The target was a restriction endonuclease type IV Mrr domain-containing protein.

Target sequence: MSTSPTQLTLKALRKQGYRAAVVEKWNHHVKIRQDLFGIIDVLAVGNGETVAVQCTTYSNVSSRVNKIADSDAIDDIRDAGWKVLVHGWRKPKHRWECREVDVS

Starting nanobody, numbered sequentially along the chain: QGQLVESGGGLVQPGGSLRLSCADAGDFFRVYDFAWYRQAPGKERELVARISSLGRTDYADFVKGRFTISRDNAKSTLYLQMNSLKPEDTAMYYCARRRGLSTDLSLAYWGQGTRVTVSA

Predicted structure:
Amino acid sequence: MSTSPTQLTLKALRKQGYRAAVVEKWNHHVKIRQDLFGIIDVLAVGNGETVAVQCTTYSNVSSRVNKIADSDAIDDIRDAGWKVLVHGWRKPKHRWECREVDVS
Amino acid sequence: QGQLVESGGGLVQPGGSLRLSCADAGDFFRVYDFAWYRQAPGKERELVARISSLGRTDYADFVKGRFTISRDNAKSTLYLQMNSLKPEDTAMYYCARRRGLSTDLSLAYWGQGTRVTVSA
Repeated sequence: MSTSPTQLTLKALRKQGYRAAVVEKWNHHVKIRQDLFGIIDVLAVGNGETVAVQCTTYSNVSSRVNKIADSDAIDDIRDAGWKVLVHGWRKPKHRWECREVDVS
Repeated sequence: QGQLVESGGGLVQPGGSLRLSCADAGDFFRVYDFAWYRQAPGKERELVARISSLGRTDYADFVKGRFTISRDNAKSTLYLQMNSLKPEDTAMYYCARRRGLSTDLSLAYWGQGTRVTVSA
């Protein structure tokens, strides 16, 4: 059973004390993956803030940063004061590691 | 860190114009929101204008249409066109990379500033 970037982020955020949930889903009617506002896979609240995370592989981080920058939702998300992160996961040895880019 | 460099300041007569530039040597310029702030002697730093990554702009009330913020993503450069300058516009002008509408300035990257002096 493979571990997804979304599940890795979810686990990491919960370990940091956030209340976190997966907010992307597969829509079988139109055969697409639906991210919240088109750019968010995990949403978390806690530690005095709201954190929205796009989850991907380590090599795709820059692509996802650009996706967020091109989103028509990013102005509203930033105006609401949300922290916006990209998590890029890889497992080069025995441990997962995450590249985190703050795109708030 | 000190990846933002302002230029274009100087001494100008009332009614004159200046164009300030802010070069960002960092990665991902096109992704971030930017702003211009100013600080006059004895006063706190205040917002002048901001521009989002999508190009949405907002201006402080005192600007009253005299200044225009813009960005050139290909050149990683932020601009402030200042027209109809008044003596009260005399200040140190800073560009900043900031998060949205957050008032927490500790989350912003700042340039070193460029001085604008408007005097007869």

All structures and binding outcomes here were predicted by computation, and none was measured.

The first trial made Arg30→Gly + Leu101→Phe in the nanobody. Arg30, in CDR1, had hydrogen-bonded to target Asn66 and formed a salt bridge with target Asp70, while Leu101, in CDR3, had rested against target Asp79. The variant was a poorer predicted binder, so the starting design remained the template, meaning the best design so far. No reliable pose emerged. Losing the arginine's polar contacts was a plausible cause, but the two changes could not be separated.

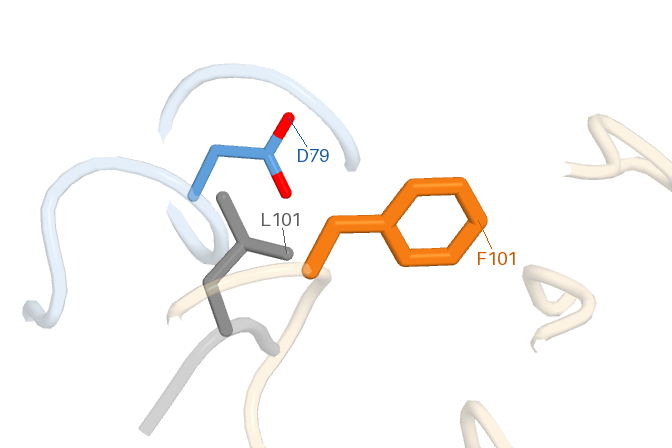
Leu101→Phe beside target Asp79, with the old side chain in gray, the new one in orange and the target in blue. In every panel, a dashed line is a polar contact in that particular model; only those that persist from model to model count as bonds in the text.

Trial 2 was Arg98→Ile, at a CDR3 position that had only grazed target Ser104. This gave a far better predicted binder, which became the template. Isoleucine made the same marginal contact, and binder Arg56 gained a salt bridge with target Asp75. The local contacts did not explain so large a gain, though a β-branched residue may have favored a more suitable CDR3 shape.

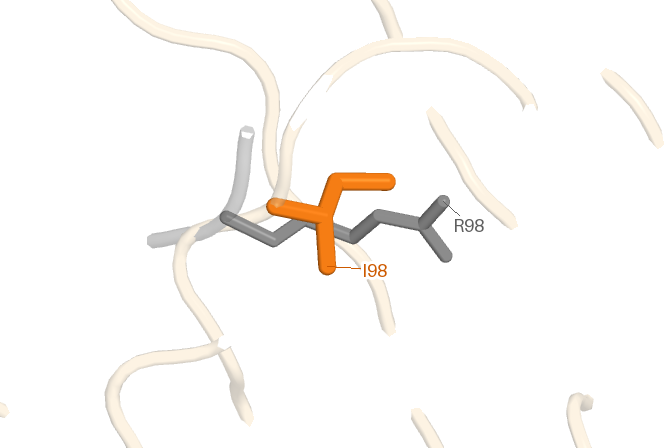
Arg98→Ile, with no target residue near enough to be drawn.

Trial 3 combined Leu54→Tyr + Arg99→Gln. In the template, CDR2's Leu54 lay against target Asp72, Ile74 and Asp75. CDR3's Arg99 packed along target Arg78, Gly81, Trp82 and Ser104 and hydrogen-bonded to the Gly81 backbone. The result was a far poorer predicted binder and was dropped. It could not be placed confidently on the target. Tyrosine's bulk, glutamine's shorter reach or both could have been responsible.

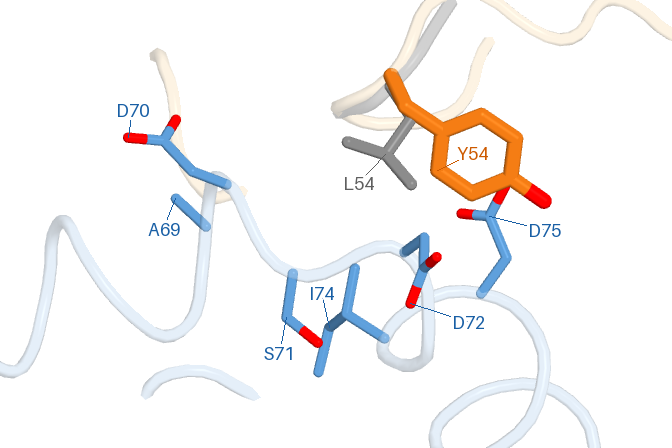
Leu54→Tyr, overlaid on the earlier pose near target Asp72, Ile74 and Asp75.

Trial 4 made Arg99→Val alone, replacing the same binder arginine that lay across target Arg78, Gly81, Trp82 and Ser104. It too was a far poorer predicted binder than the template, with no dependable pose. A short, branched hydrocarbon probably could not span that surface, and it had no side-chain donor for the target backbone.

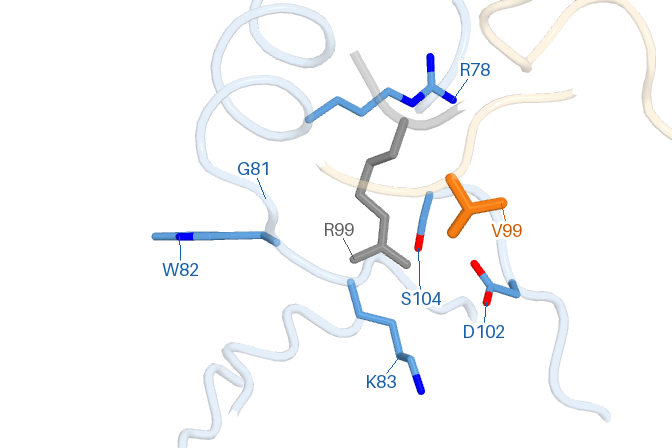
Arg99→Val, overlaid on the earlier pose among target Arg78, Gly81, Trp82 and Ser104.

Next came Tyr32→Ser in CDR1, where the tyrosine had hydrogen-bonded to the backbone of target Asp102 and leaned on target Val103. The change produced a much poorer predicted binder, and the template stood. No convincing complex was modeled. Serine kept a hydroxyl, but presumably lacked both the ring's packing surface and the length to deliver that hydroxyl to the target.

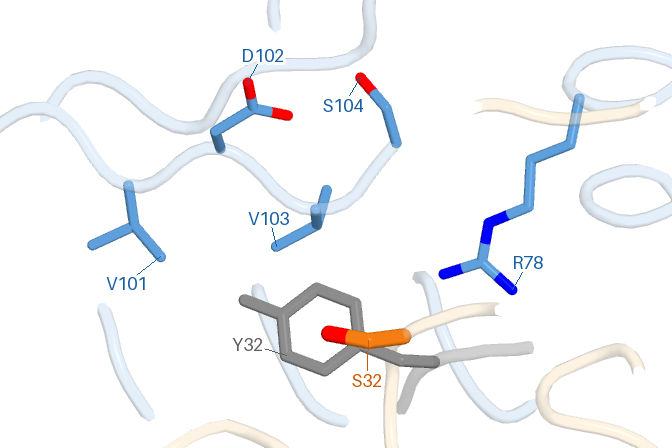
Tyr32→Ser beside target Val101, Asp102, Val103 and Ser104.

In trial 6, Ser53→Asp replaced a CDR2 serine that had hydrogen-bonded to target Arg78. This variant was a far poorer predicted binder and had no trustworthy pose. Although aspartate can pair with arginine, target Asp75 also lay nearby, so charge repulsion or the cost of burying a carboxylate may have outweighed any attraction. The serine stayed.

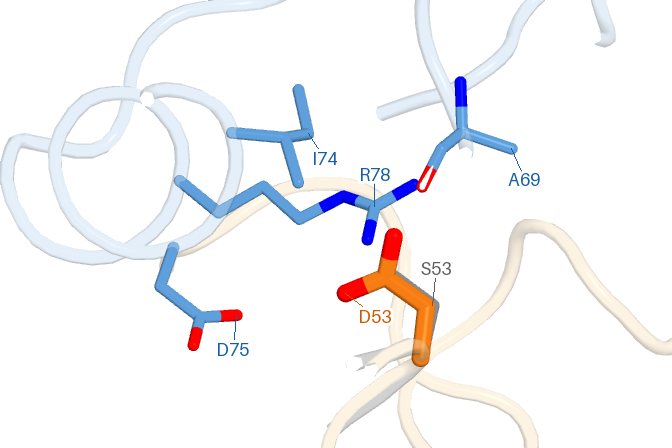
Ser53→Asp, overlaid on the earlier pose near target Ala69, Ile74, Asp75 and Arg78.

Trial 7 paired Asp27→Glu + Leu54→Lys. Asp27, in CDR1, had made no lasting contact, while Leu54 had touched target Asp72, Ile74 and Asp75. The pair made a better predicted binder, and both changes entered the template. Glu27 formed a salt bridge with the target's Arg99, and Lys54 hydrogen-bonded to the backbone of target Ser71. Elsewhere, binder Phe28 gained packing against target Ser62, and binder Arg99 a hydrogen bond to the target's Trp82 backbone. Binder Ser52 and Ser53 lost their hydrogen bonds, and binder Asp33 its packing against target Arg78. Glutamate's extra reach and lysine's fit with an acidic neighborhood could each have helped, but neither was tested alone.

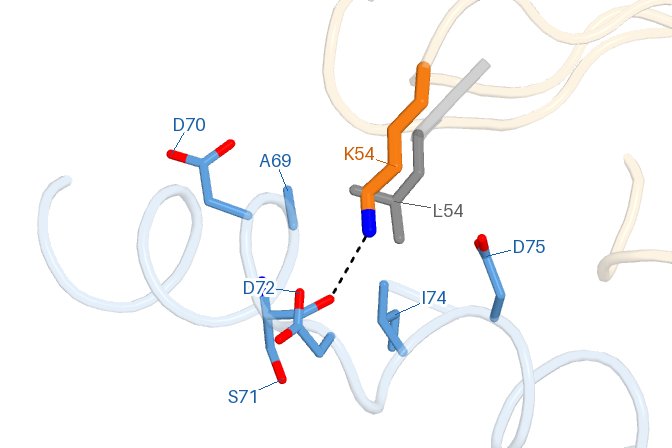
Leu54→Lys beside target Asp70, Ser71, Asp72 and Asp75.

Trial 8 tried Leu101→Ile, where the leucine had packed against target Asp79 and hydrogen-bonded to it through its own backbone. Predicted binding was about the same, and the template kept leucine. Isoleucine preserved both interactions, as might be expected of a similarly sized residue with a main-chain hydrogen bond.

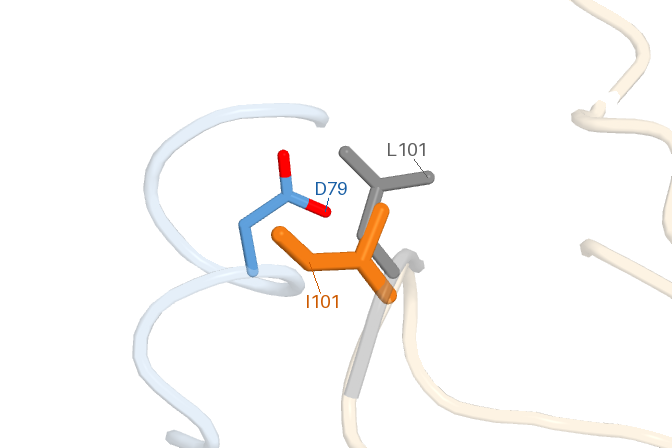
Leu101→Ile next to target Asp79.

Trial 9 introduced Arg97→Lys + Leu107→His in CDR3. Arg97 had only brushed target Asp102, and Leu107 target Gly81. A poorer predicted binder resulted and was set aside. Neither new residue held a steady contact. Binder Arg30 gained packing with target Ala69, and binder Val31 with target Ile68 and Val103, but binder Arg99 came away from target Arg78, Gly81 and Trp82. One or both original residues may have helped position the loop.

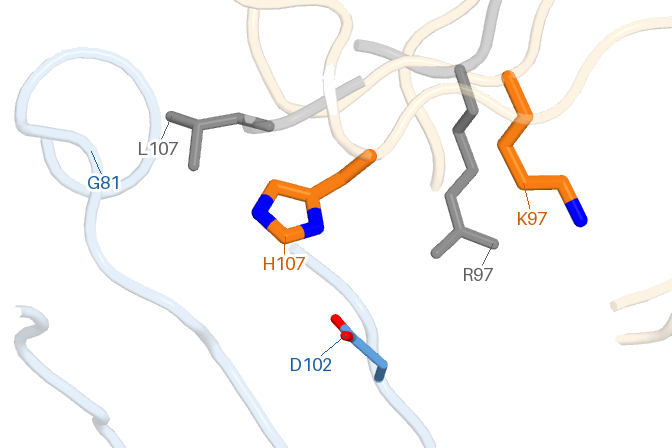
Arg97→Lys + Leu107→His with target Gly81 and Asp102.

Gly100→Gln followed, at a CDR3 glycine in faint contact with target Arg78 and Asp79. Compared with the template, it was a poorer predicted binder. Glutamine settled against target Arg78 and Gly81, and binder Arg30 and Val31 made the same gains as in trial 9. Binder Arg99, however, again lost its packing with target Arg78, Gly81 and Trp82, suggesting that the new side chain had displaced a more useful neighbor.

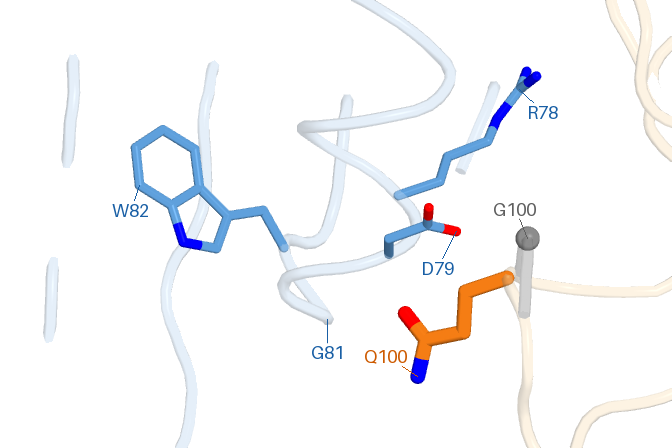
Gly100→Gln among target Arg78, Asp79, Gly81 and Trp82.

Trial 11 made Phe28→Asp in CDR1, where the ring had covered target Ser62, Val65 and Val101. The variant was a poorer predicted binder and was not kept. Aspartate found no stable partner, binder Glu27 lost its salt bridge, and binder Arg99 lost its hydrogen bond to target Trp82. Contacts gained by binder Asp33, Ser53 and Lys54 apparently did not compensate. A small charged group was probably ill suited to this largely nonpolar patch.

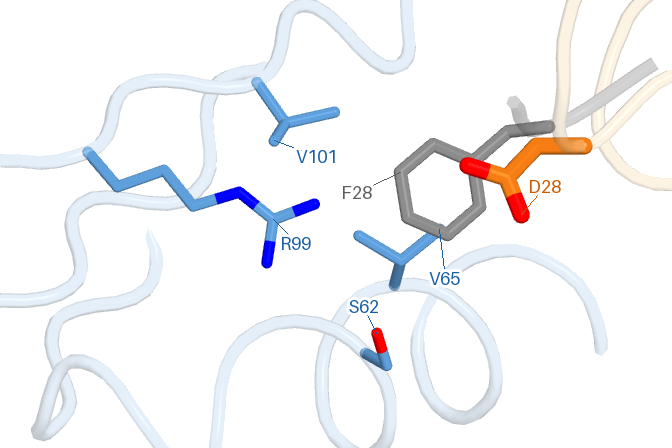
Phe28→Asp facing target Ser62, Val65, Arg99 and Val101.

In trial 12, Leu107→Ala shortened the CDR3 residue that had skimmed target Gly81. This yielded a poorer predicted binder, leaving the template unchanged. Alanine made no persistent contact. Binder Ser53 regained its hydrogen bond to target Arg78, but binder Arg99 lost both packing and hydrogen bonding with target Trp82. Leucine therefore seemed to matter indirectly, perhaps by supporting CDR3.

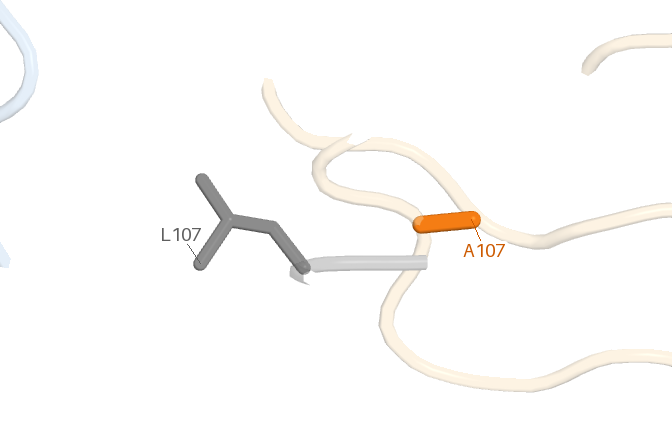
Leu107→Ala, with the old binder overlaid on the new pose and no target residue close enough to draw.

Trial 13 tested Arg97→Ala, at the arginine that lightly touched target Asp102. The outcome was a far poorer predicted binder, so arginine stayed. Alanine had no steady contact with the target, but so small a difference did not account for the drop. A structural role within the nanobody was one possibility.

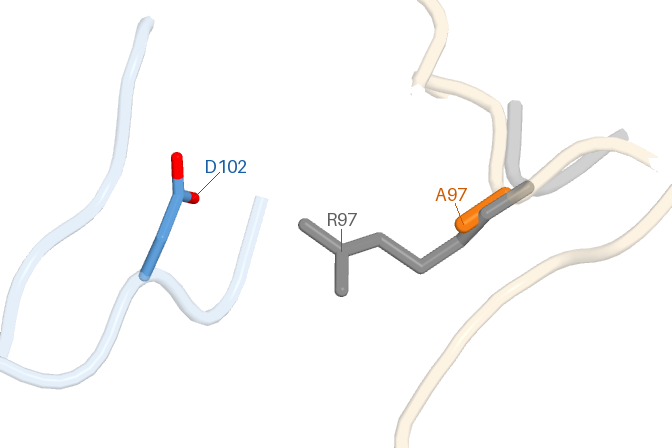
Arg97→Ala near target Asp102.

Trial 14 made Arg99→Asp in the binder. By then this arginine lay along target Arg78, Gly81, Trp82, Lys83 and Ser104, hydrogen-bonding to the Gly81 and Trp82 backbones. The variant was a far poorer predicted binder and was discarded. Aspartate touched only target Ser104, and binder Lys54 and Leu101 lost their hydrogen bonds, although CDR1 picked up some packing. Together with the valine and glutamine variants, this suggested a need for arginine's length and positively charged, hydrogen-donating tip.

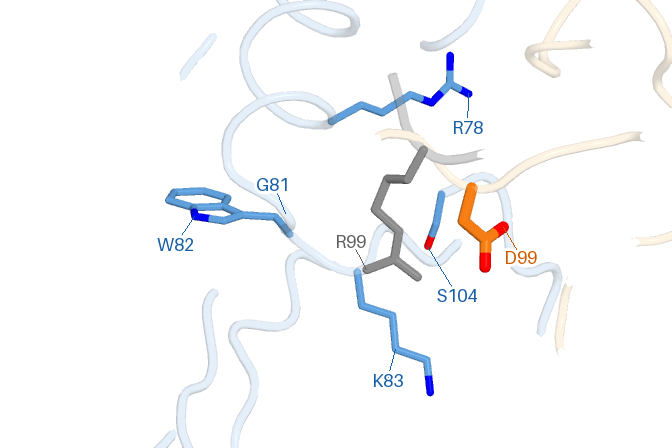
Arg99→Asp with target Arg78, Gly81, Trp82, Lys83 and Ser104.

Trial 15 was Ser52→Arg in CDR2, where the serine no longer made a consistent contact. It was a better predicted binder and took over as the template. Arginine packed against target Asp75 and formed salt bridges with both Asp75 and Asp79. Binder Lys54 also gained packing with target Asp70, while binder Arg99 lost its hydrogen bond to target Trp82. The likely benefit was a long, positive side chain reaching acidic residues one helical turn apart.

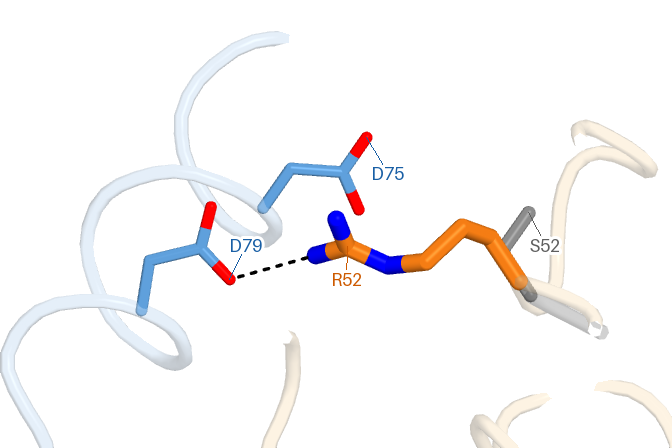
Ser52→Arg beside target Asp75 and Asp79.

Trial 16 made Leu101→His, where leucine still had its packing and main-chain hydrogen bond with target Asp79. The variant was a comparable predicted binder, and the template was retained. Histidine kept both interactions, as isoleucine had, which suggested that backbone placement mattered more here than side-chain identity.

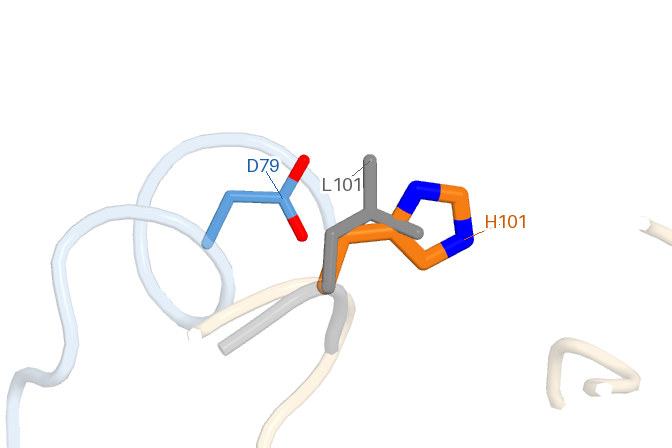
Leu101→His next to target Asp79.

In trial 17, Asp33→Pro replaced a CDR1 aspartate that had formed a salt bridge with target Arg78 while sitting near the like charge of target Asp75. This was a far poorer predicted binder. Proline merely packed against target Arg78. Binder Val31 and Lys54 gained contacts, but binder Arg99 lost its packing with target Arg78 and Trp82 and its hydrogen bond to target Gly81. The missing salt bridge, proline's backbone constraint or both probably outweighed any relief from repulsion.

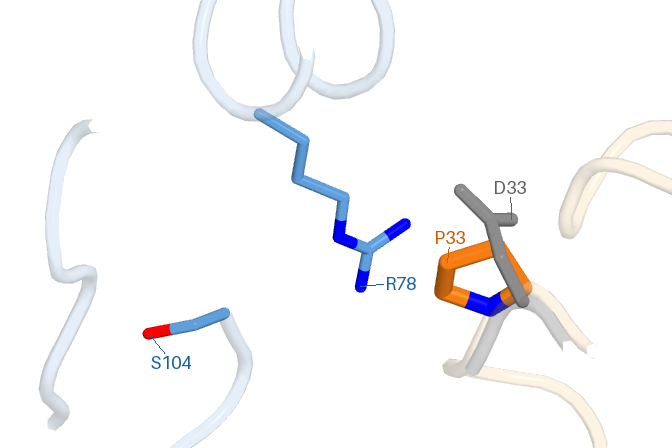
Asp33→Pro with target Arg78 and Ser104.

The best design overall came from trial 15. It carried Asp27→Glu + Ser52→Arg + Leu54→Lys + Arg98→Ile and was a far better predicted binder than the start, with a confidently modeled interface.

Its sequence: QGQLVESGGGLVQPGGSLRLSCADAGEFFRVYDFAWYRQAPGKERELVARIRSKGRTDYADFVKGRFTISRDNAKSTLYLQMNSLKPEDTAMYYCARIRGLSTDLSLAYWGQGTRVTVSA

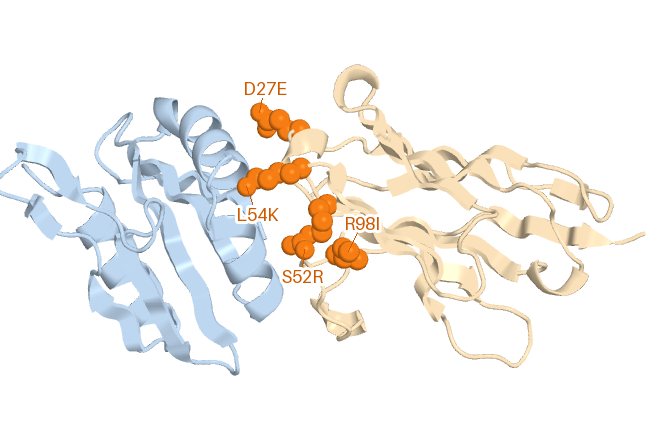
The whole final complex, with the target in pale blue, the binder in pale orange and side chains differing from the start as orange spheres.

Taken together, the predictions favored a binder that met the target's acidic stretch from Asp70 to Asp79 with long, positive side chains at positions 30, 52 and 54, although only Arg52 was tested in isolation. In CDR1 they favored aromatic Phe28 and Tyr32 against the target's valines, and Asp33 opposite target Arg78. Binder Val31 added nonpolar packing, and Glu27 reached the target's Arg99. In CDR3 they favored Arg99 stretched over the target's Gly81 and Trp82, along with Arg97, Ile98, Gly100 and Leu107, which mattered despite scarcely meeting the target. Binder position 101 accepted leucine, isoleucine or histidine.

The predictions argued against aspartate at binder positions 28 or 53, proline at 33, a small residue at 32, 97 or 107, added bulk at 100, and every replacement tried for the binder's Arg99.